A nanobody against a bacterial BRCT domain

An arginine, long and positively charged, sits on a strand at the binding site of this bacterial BRCT domain-containing protein. The site also takes in the target's N-terminus, the end of a helix bearing a phenylalanine, and an acidic helix near the C-terminus. Every structure and outcome described here came from computer prediction, and nothing was measured in an assay.

Target sequence: MGEKIHYEMTGSPKEAGFNAKADLIKHLESFGYVKDDMSGEGYGVSPEKACDLLVTDSYDSKSSKMQKARKWGIRIVTYQDLLDELD

Starting nanobody: QVQLQESGGGLVQPGGSLRLSCSASGSFKGPLPTGWYRQALGKQRELVANISSRGGAEYIDSVKGRFTISRDNAKNMVYLQMNSLKPEDTAVYFCNAAIREESDGRDFYGYWGQGTQVTVSS

Folding the sequences together gives this model.
Amino acid sequence: MGEKIHYEMTGSPKEAGFNAKADLIKHLESFGYVKDDMSGEGYGVSPEKACDLLVTDSYDSKSSKMQKARKWGIRIVTYQDLLDELD
Amino acid sequence: QVQLQESGGGLVQPGGSLRLSCSASGSFKGPLPTGWYRQALGKQRELVANISSRGGAEYIDSVKGRFTISRDNAKNMVYLQMNSLKPEDTAVYFCNAAIREESDGRDFYGYWGQGTQVTVSS
Repeated sequence: MGEKIHYEMTGSPKEAGFNAKADLIKHLESFGYVKDDMSGEGYGVSPEKACDLLVTDSYDSKSSKMQKARKWGIRIVTYQDLLDELD
Repeated sequence: QVQLQESGGGLVQPGGSLRLSCSASGSFKGPLPTGWYRQALGKQRELVANISSRGGAEYIDSVKGRFTISRDNAKNMVYLQMNSLKPEDTAVYFCNAAIREESDGRDFYGYWGQGTQVTVSS
């Protein structure tokens, strides 16, 4: 019954200990997380295929991805808080 | 196999209160990061509130000050206290959690409950 968890990133993972997003993507893959895009409309996106999670460097971020996540009801978590959840 | 189960929904007057519970059964490692979502008829499912494994909570603007998400890590229970309910809160409420089954090694998977109906009607 469990589903793969799909996530997108905004901001920098540096303060959480990852110098590049690619390194973090590899790390999260070892926990079964799948990197995806919040590309949104037009690419077969539906509620069932929408990104499950947006990972950010700050809850106060004003990036366009943060605005979309709030509009679409996608969970927002910081890099550090996510890493703490996998611990 | 892990399953999530919601409870606590029902019919209530505007201004009333309900407390939803989300419990997990099966073999898994806790504590569970959990979100509450809702889906009104004809609308997309939307996040309502989420709580981290360490207890940090986030809410959408329309429920801030009225809803409180909380957790009991010893029981692997997550709650949504809903106060000052309005007709626009009418929806099926679902819990969702990232869960590592004991048999799955390091992998986390997303689980959904079956949902509980909340109806706010004058």

Residues are numbered sequentially along each chain, without an antibody numbering scheme. In the starting model, the binder's CDR3 lay along the target's N-terminus and Phe31, while CDR1 and CDR2 met the acidic helix and CDR2 also touched Arg75. Each mutant was compared with the incumbent, the best design up to that point.

The first mutant changed the binder's phenylalanine 108 to valine. This CDR3 residue had rested against the target's Phe31, Tyr33 and Leu86, with a hydrogen bond between its backbone and that of Phe31. With valine, the predicted complex seemed far more loosely bound. It could not be placed reliably, perhaps because so short a side chain could not span that hydrophobic cluster.

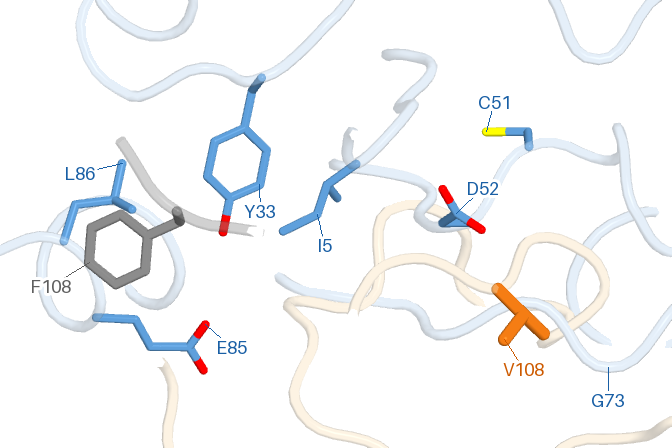
Phenylalanine 108 (gray) to valine (orange), laid onto the earlier pose, with target residues including Tyr33, Glu85 and Leu86 in blue. Throughout, dashed lines are the polar contacts of just the one model drawn; the text counts only contacts that most of the models share.

Next came tyrosine 109 to leucine, at a CDR3 residue that had lain along the target's Gly2, Glu3 and Lys4. The binder bearing leucine fell far short of the incumbent in the prediction. No dependable binding arrangement emerged, suggesting that a flat ring covered this extended stretch better than a branched chain.

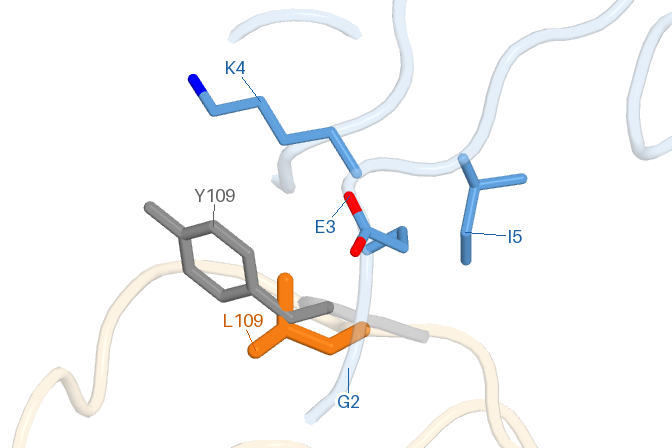
Tyrosine 109 to leucine, with the target's Gly2, Glu3, Lys4 and Ile5.

Phenylalanine 108 to leucine replaced the ring beside the target's Phe31, Tyr33 and Leu86 with another sizeable hydrophobic group. There was reason to expect much weaker binding. The binder's position was uncertain, so hydrophobicity alone apparently did not suffice among these partly aromatic neighbours.

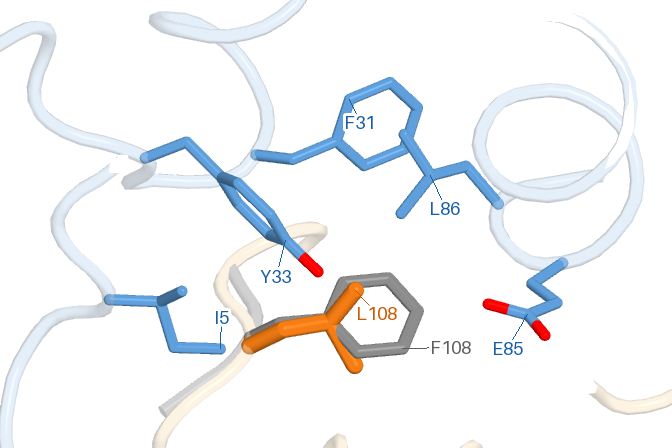
Phenylalanine 108 to leucine, with the target's Ile5, Phe31, Tyr33 and Leu86.

Tyrosine 109 to alanine cut the side chain covering the target's Gly2, Glu3 and Lys4 down to a methyl group. The modelled complex seemed much looser. As with leucine, there was no trustworthy placement, consistent with a need for the ring's broad surface.

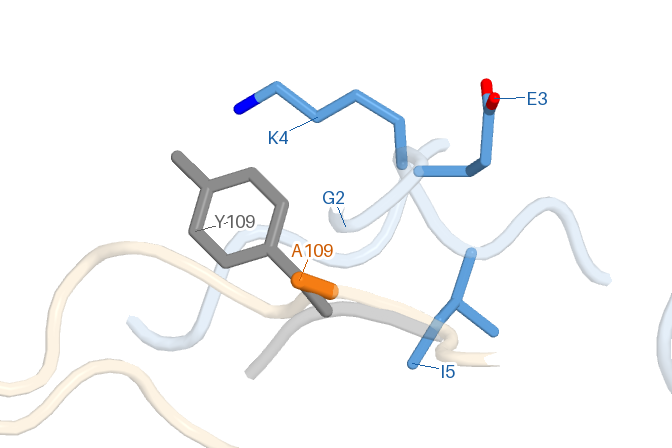
Tyrosine 109 to alanine, laid onto the earlier pose, with the target's Gly2 through Ile5.

Alanine 98 to glycine removed a methyl group at the base of CDR3 that had only grazed the target's Ile5 and Tyr33. This mutant was predicted to underperform the incumbent by a wide margin. The binder shifted, and Gly98 kept just a faint contact with Ile5. So little lost contact hardly explained the result; glycine's flexibility may have unsettled the loop.

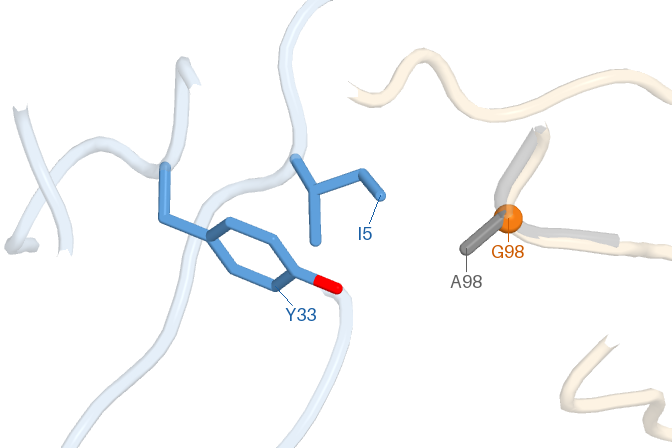
Alanine 98 to glycine, with the target's Ile5 and Tyr33.

Glycine 110 to threonine added a side chain to a CDR3 residue whose backbone was hydrogen-bonded to the backbone of the target's Glu3. Binding was expected to be neither stronger nor weaker, and the mutation was not kept. Thr110 preserved the bond and touched Glu3 and Ile5. The binder's Arg106 also gained a hydrogen bond to the target's Ser30 backbone, and its Asp107 a salt bridge to Lys4, without evident benefit.

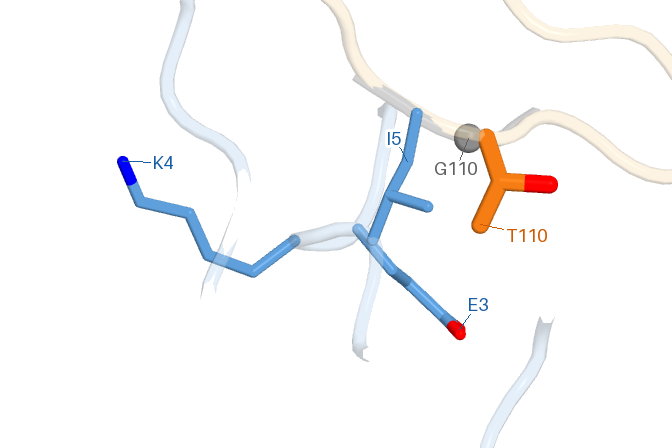
Glycine 110 to threonine, with the target's Glu3, Lys4 and Ile5.

Tyrosine 111 to isoleucine altered the CDR3 residue lying against the target's Met1 and Gly2. With isoleucine, the complex seemed far less tightly bound in the model. Its geometry was too uncertain to interpret, though a compact side chain plausibly gave the N-terminus less surface to rest on.

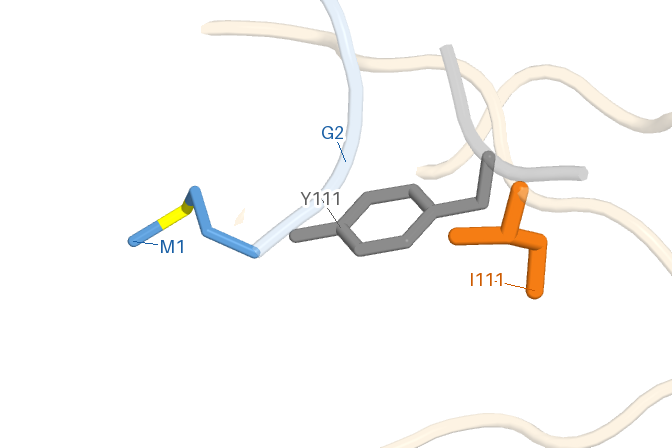
Tyrosine 111 to isoleucine, with the target's Met1 and Gly2.

Phenylalanine 108 to isoleucine put a chain branched close to the backbone in place of the ring contacting the target's Phe31, Tyr33 and Leu86. The mutant's predicted performance was far below the incumbent's. Like valine and leucine, it yielded no reliable complex, again pointing to the ring's size and shape.

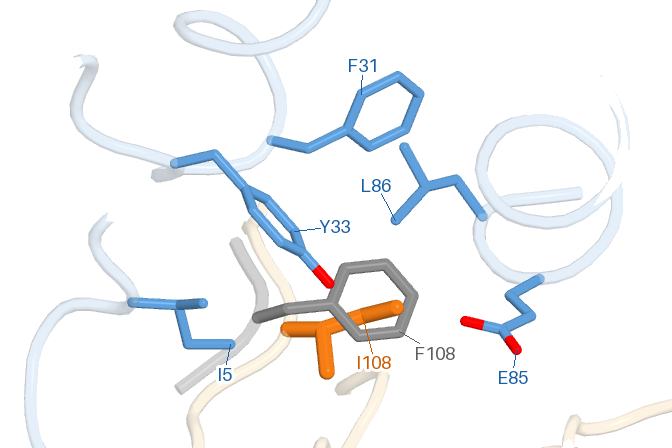
Phenylalanine 108 to isoleucine, laid onto the earlier pose, with the target's Phe31, Tyr33 and Leu86.

Phenylalanine 108 to lysine brought a long, charged chain to the same target cluster. There was reason to expect binding to weaken greatly. The model found no convincing placement. Lysine had length but no flat face, and burying its charge would probably have been costly.

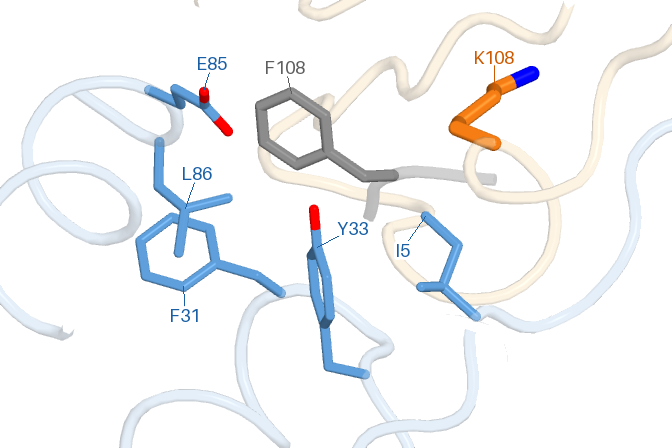
Phenylalanine 108 to lysine, laid onto the earlier pose, with the target's Phe31, Tyr33, Glu85 and Leu86.

Phenylalanine 108 to asparagine exchanged the ring next to the target's Phe31, Tyr33 and Leu86 for a small amide. The computed complex seemed much more loosely bound. Its arrangement remained unresolved; the amide, although flat, was presumably too small and polar.

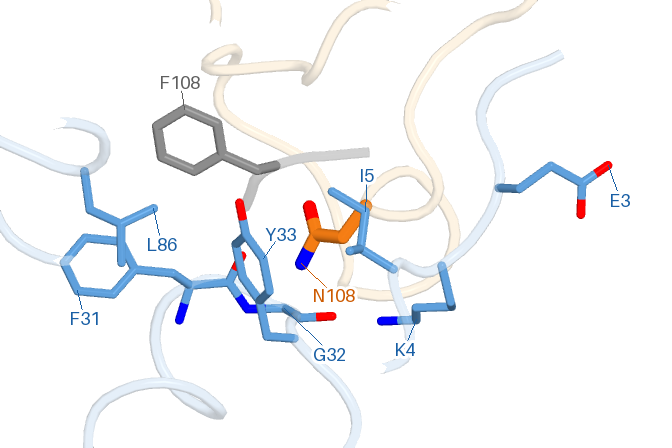
Phenylalanine 108 to asparagine, laid onto the earlier pose, with the target's Phe31, Gly32, Tyr33 and Leu86.

Arginine 106 to methionine kept a long side chain but removed the charge from a CDR3 residue that had leaned on the target's Phe31. The binder bearing methionine was predicted to do far worse than the incumbent. It had no well-defined position. Arginine's guanidinium group can interact with aromatic rings and donate hydrogen bonds, and either ability may have been missed.

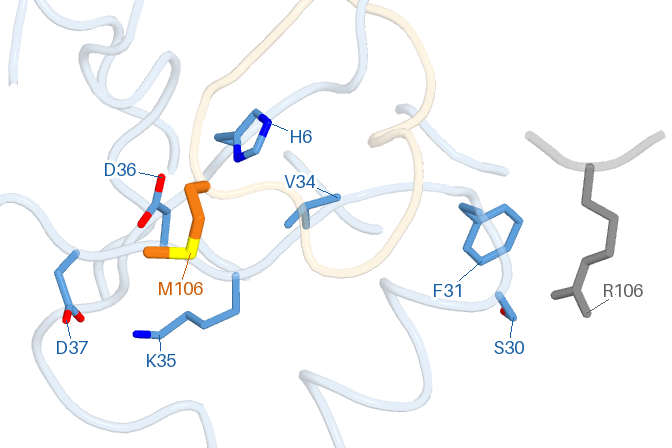
Arginine 106 to methionine, laid onto the earlier pose, with target residues including Ser30, Phe31 and Val34.

Arginine 106 to tyrosine offered the target's Phe31 a ring and hydroxyl in place of its charged neighbour. Much weaker binding was expected. No credible complex was obtained, which suggested that a hydroxyl could not stand in for the guanidinium on its flexible chain.

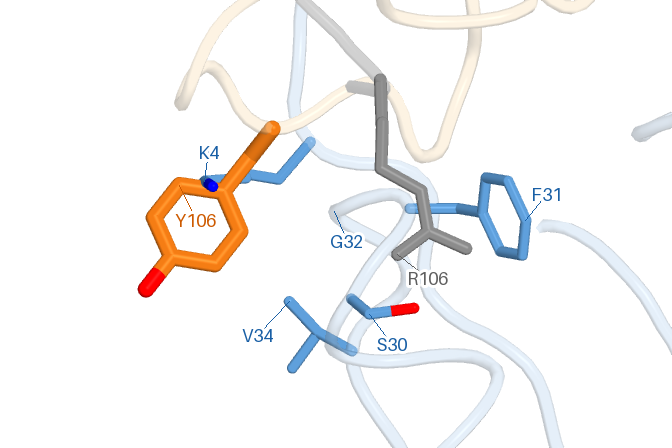
Arginine 106 to tyrosine, laid onto the earlier pose, with the target's Ser30, Phe31 and Gly32.

Arginine 106 to phenylalanine made that same contact with the target's Phe31 purely nonpolar. The predicted complex seemed far looser. Placement was again unreliable. All three replacements lacked a positive charge, which could favor arginine at a helix's C-terminal end, where backbone carbonyls are exposed.

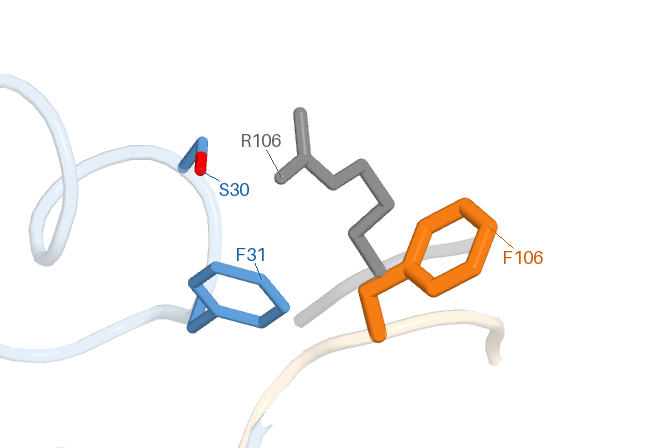
Arginine 106 to phenylalanine, with the target's Ser30 and Phe31.

Phenylalanine 108 to serine left a small polar group where the ring had met the target's Phe31, Tyr33 and Leu86. In the prediction, this mutant trailed the incumbent badly. It too lacked a dependable binding geometry, probably because the hydrophobic cluster was left uncovered. The starting design remained the incumbent.

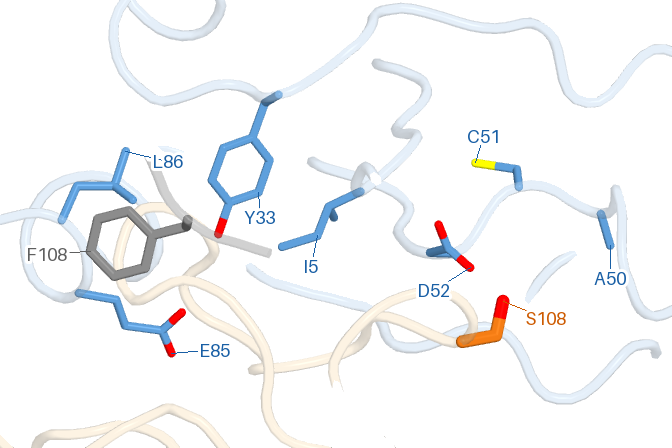
Phenylalanine 108 to serine, laid onto the earlier pose, with target residues including Ile5, Tyr33 and Leu86.

Proline 33 to asparagine changed a CDR1 residue that had sat against the target's Glu85. There was reason to expect stronger binding, and this mutant became the incumbent. Asn33 hydrogen-bonded to Glu85 through its backbone, using an NH group that proline lacks. The binder's Leu32 also came against Glu85, its framework Tyr37 formed a hydrogen bond to Arg75, and its Leu47 touched Ile74. The gain may have reflected both the new donor and a resettling of the surrounding surface.

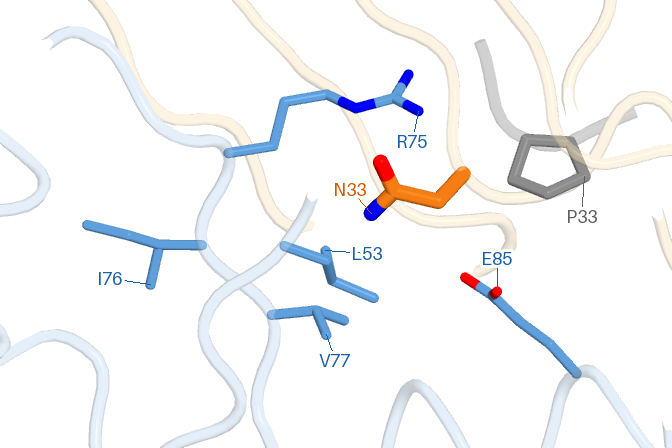
Proline 33 to asparagine, with the target's Arg75, Val77 and Glu85.

On that background, glycine 110 to tyrosine placed a large ring on the residue paired with the target's Glu3 backbone. The modelled complex seemed about as tightly bound as before, so glycine stayed. Tyr110 retained the backbone bond and reached the target's Ile5, Asp52 and Arg75, while the binder's Asn33 gained a hydrogen bond to Arg75 and its Asn96 a contact with it. Why these additions brought no gain was unclear.

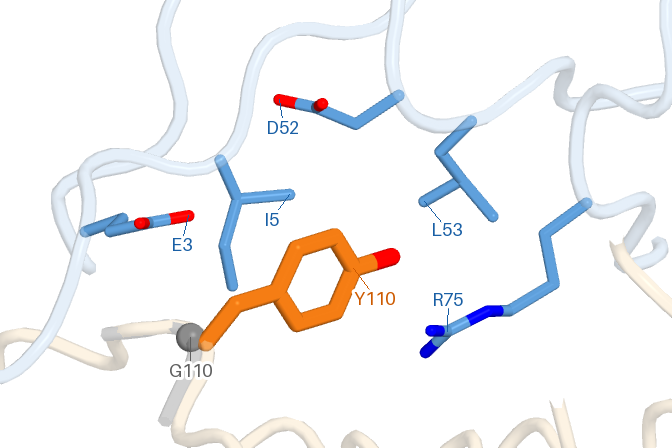
Glycine 110 to tyrosine, with the target's Glu3, Ile5, Asp52 and Arg75.

Alanine 97 to leucine enlarged a residue at the base of CDR3 that had only brushed the target's Arg75. The binder bearing leucine was predicted to underperform the incumbent and was set aside. Leu97 made no consistent target contact, and a hydrogen bond from the binder's Arg106 to the target's Ser30 backbone disappeared. The extra bulk may have disturbed the loop from within.

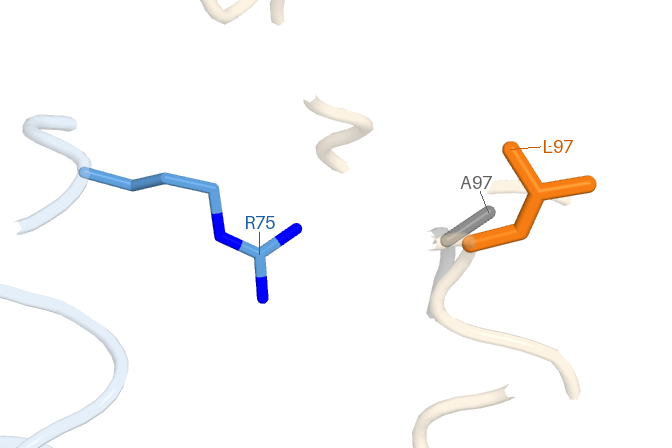
Alanine 97 to leucine, with the target's Arg75.

Alanine 98 to tyrosine enlarged the adjacent residue, which had been in slight contact with the target's Ile5 and Tyr33. There was reason to expect tighter binding, and the mutation joined Asn33 in a new incumbent. Tyr98 nestled against the target's Ile5, Leu53 and Arg75, while the binder's Asn33 traded its backbone bond to Glu85 for a hydrogen bond to Arg75. The ring probably filled space that alanine had left open and glycine could not have covered.

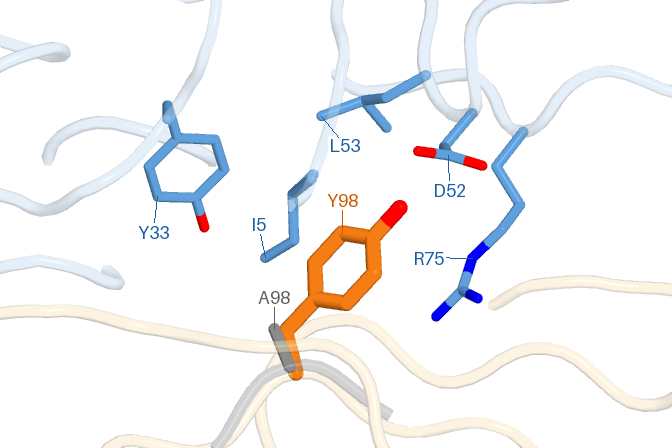
Alanine 98 to tyrosine, with the target's Ile5, Tyr33, Leu53 and Arg75.

Glycine 110 to asparagine added an amide at the binder's backbone pairing with the target's Glu3. The predicted complex seemed just as tightly bound, and the incumbent stood. Asn110 kept the pairing and rested against Glu3. The binder's Asn33 gained contact and a hydrogen bond with Glu85, but its Leu32 left Glu85, and hydrogen bonds from its Lys29 to the target's Asp87 backbone and from its Trp112 to Glu3 were lost. As with threonine and tyrosine, the backbone seemed to matter more than the side chain.

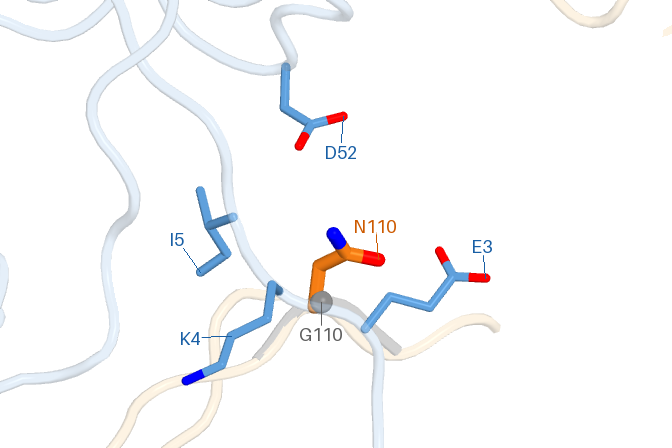
Glycine 110 to asparagine, with the target's Glu3, Lys4, Ile5 and Asp52.

The best design overall combined proline 33 to asparagine with alanine 98 to tyrosine. It was predicted to bind far better than the starting nanobody, with a confidently modelled interface.

Final nanobody: QVQLQESGGGLVQPGGSLRLSCSASGSFKGPLNTGWYRQALGKQRELVANISSRGGAEYIDSVKGRFTISRDNAKNMVYLQMNSLKPEDTAVYFCNAYIREESDGRDFYGYWGQGTQVTVSS

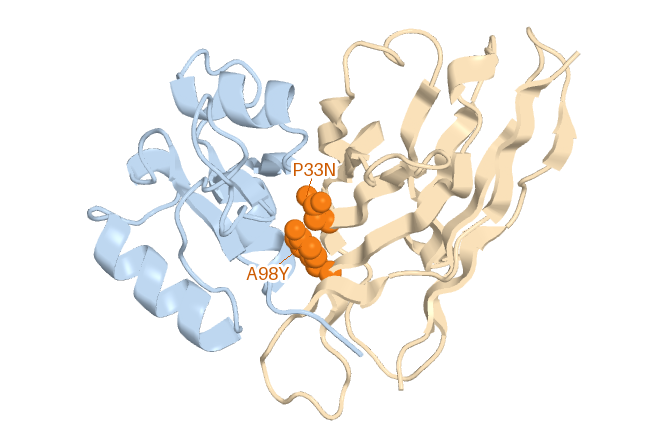
The whole final complex, with the target in pale blue, the binder in pale orange, and the side chains of the binder's Asn33 and Tyr98 as orange spheres.

The predictions favored a binder that surrounded the target's Arg75. In the final model, the binder's Asn33, Tyr37 and Asn96 hydrogen-bonded to it, while Leu47, Asn50 and Tyr98 lay against it. The improvements came from replacing proline at binder position 33 with a hydrogen-bonding residue and from placing a large ring at 98, over the target's Ile5 and Leu53. The binder's Arg54 and Glu58 formed salt bridges with the target's Asp84 and Arg70, and its Asp107 with Lys4, though these positions went untested.

In CDR3, the predictions favored phenylalanine at 108 against the target's Phe31, Tyr33 and Leu86, arginine at 106 beside Ser30 and Phe31, and tyrosines at 109 and 111 along the N-terminus. Position 110 paired with the target's Glu3 backbone and accepted varied side chains without gain. The changes to avoid were nonaromatic residues at 108, 109 or 111, uncharged hydrophobic or aromatic residues at 106, glycine at 98 and added bulk at 97. Other aromatic residues at 108, 109 and 111 remained untried.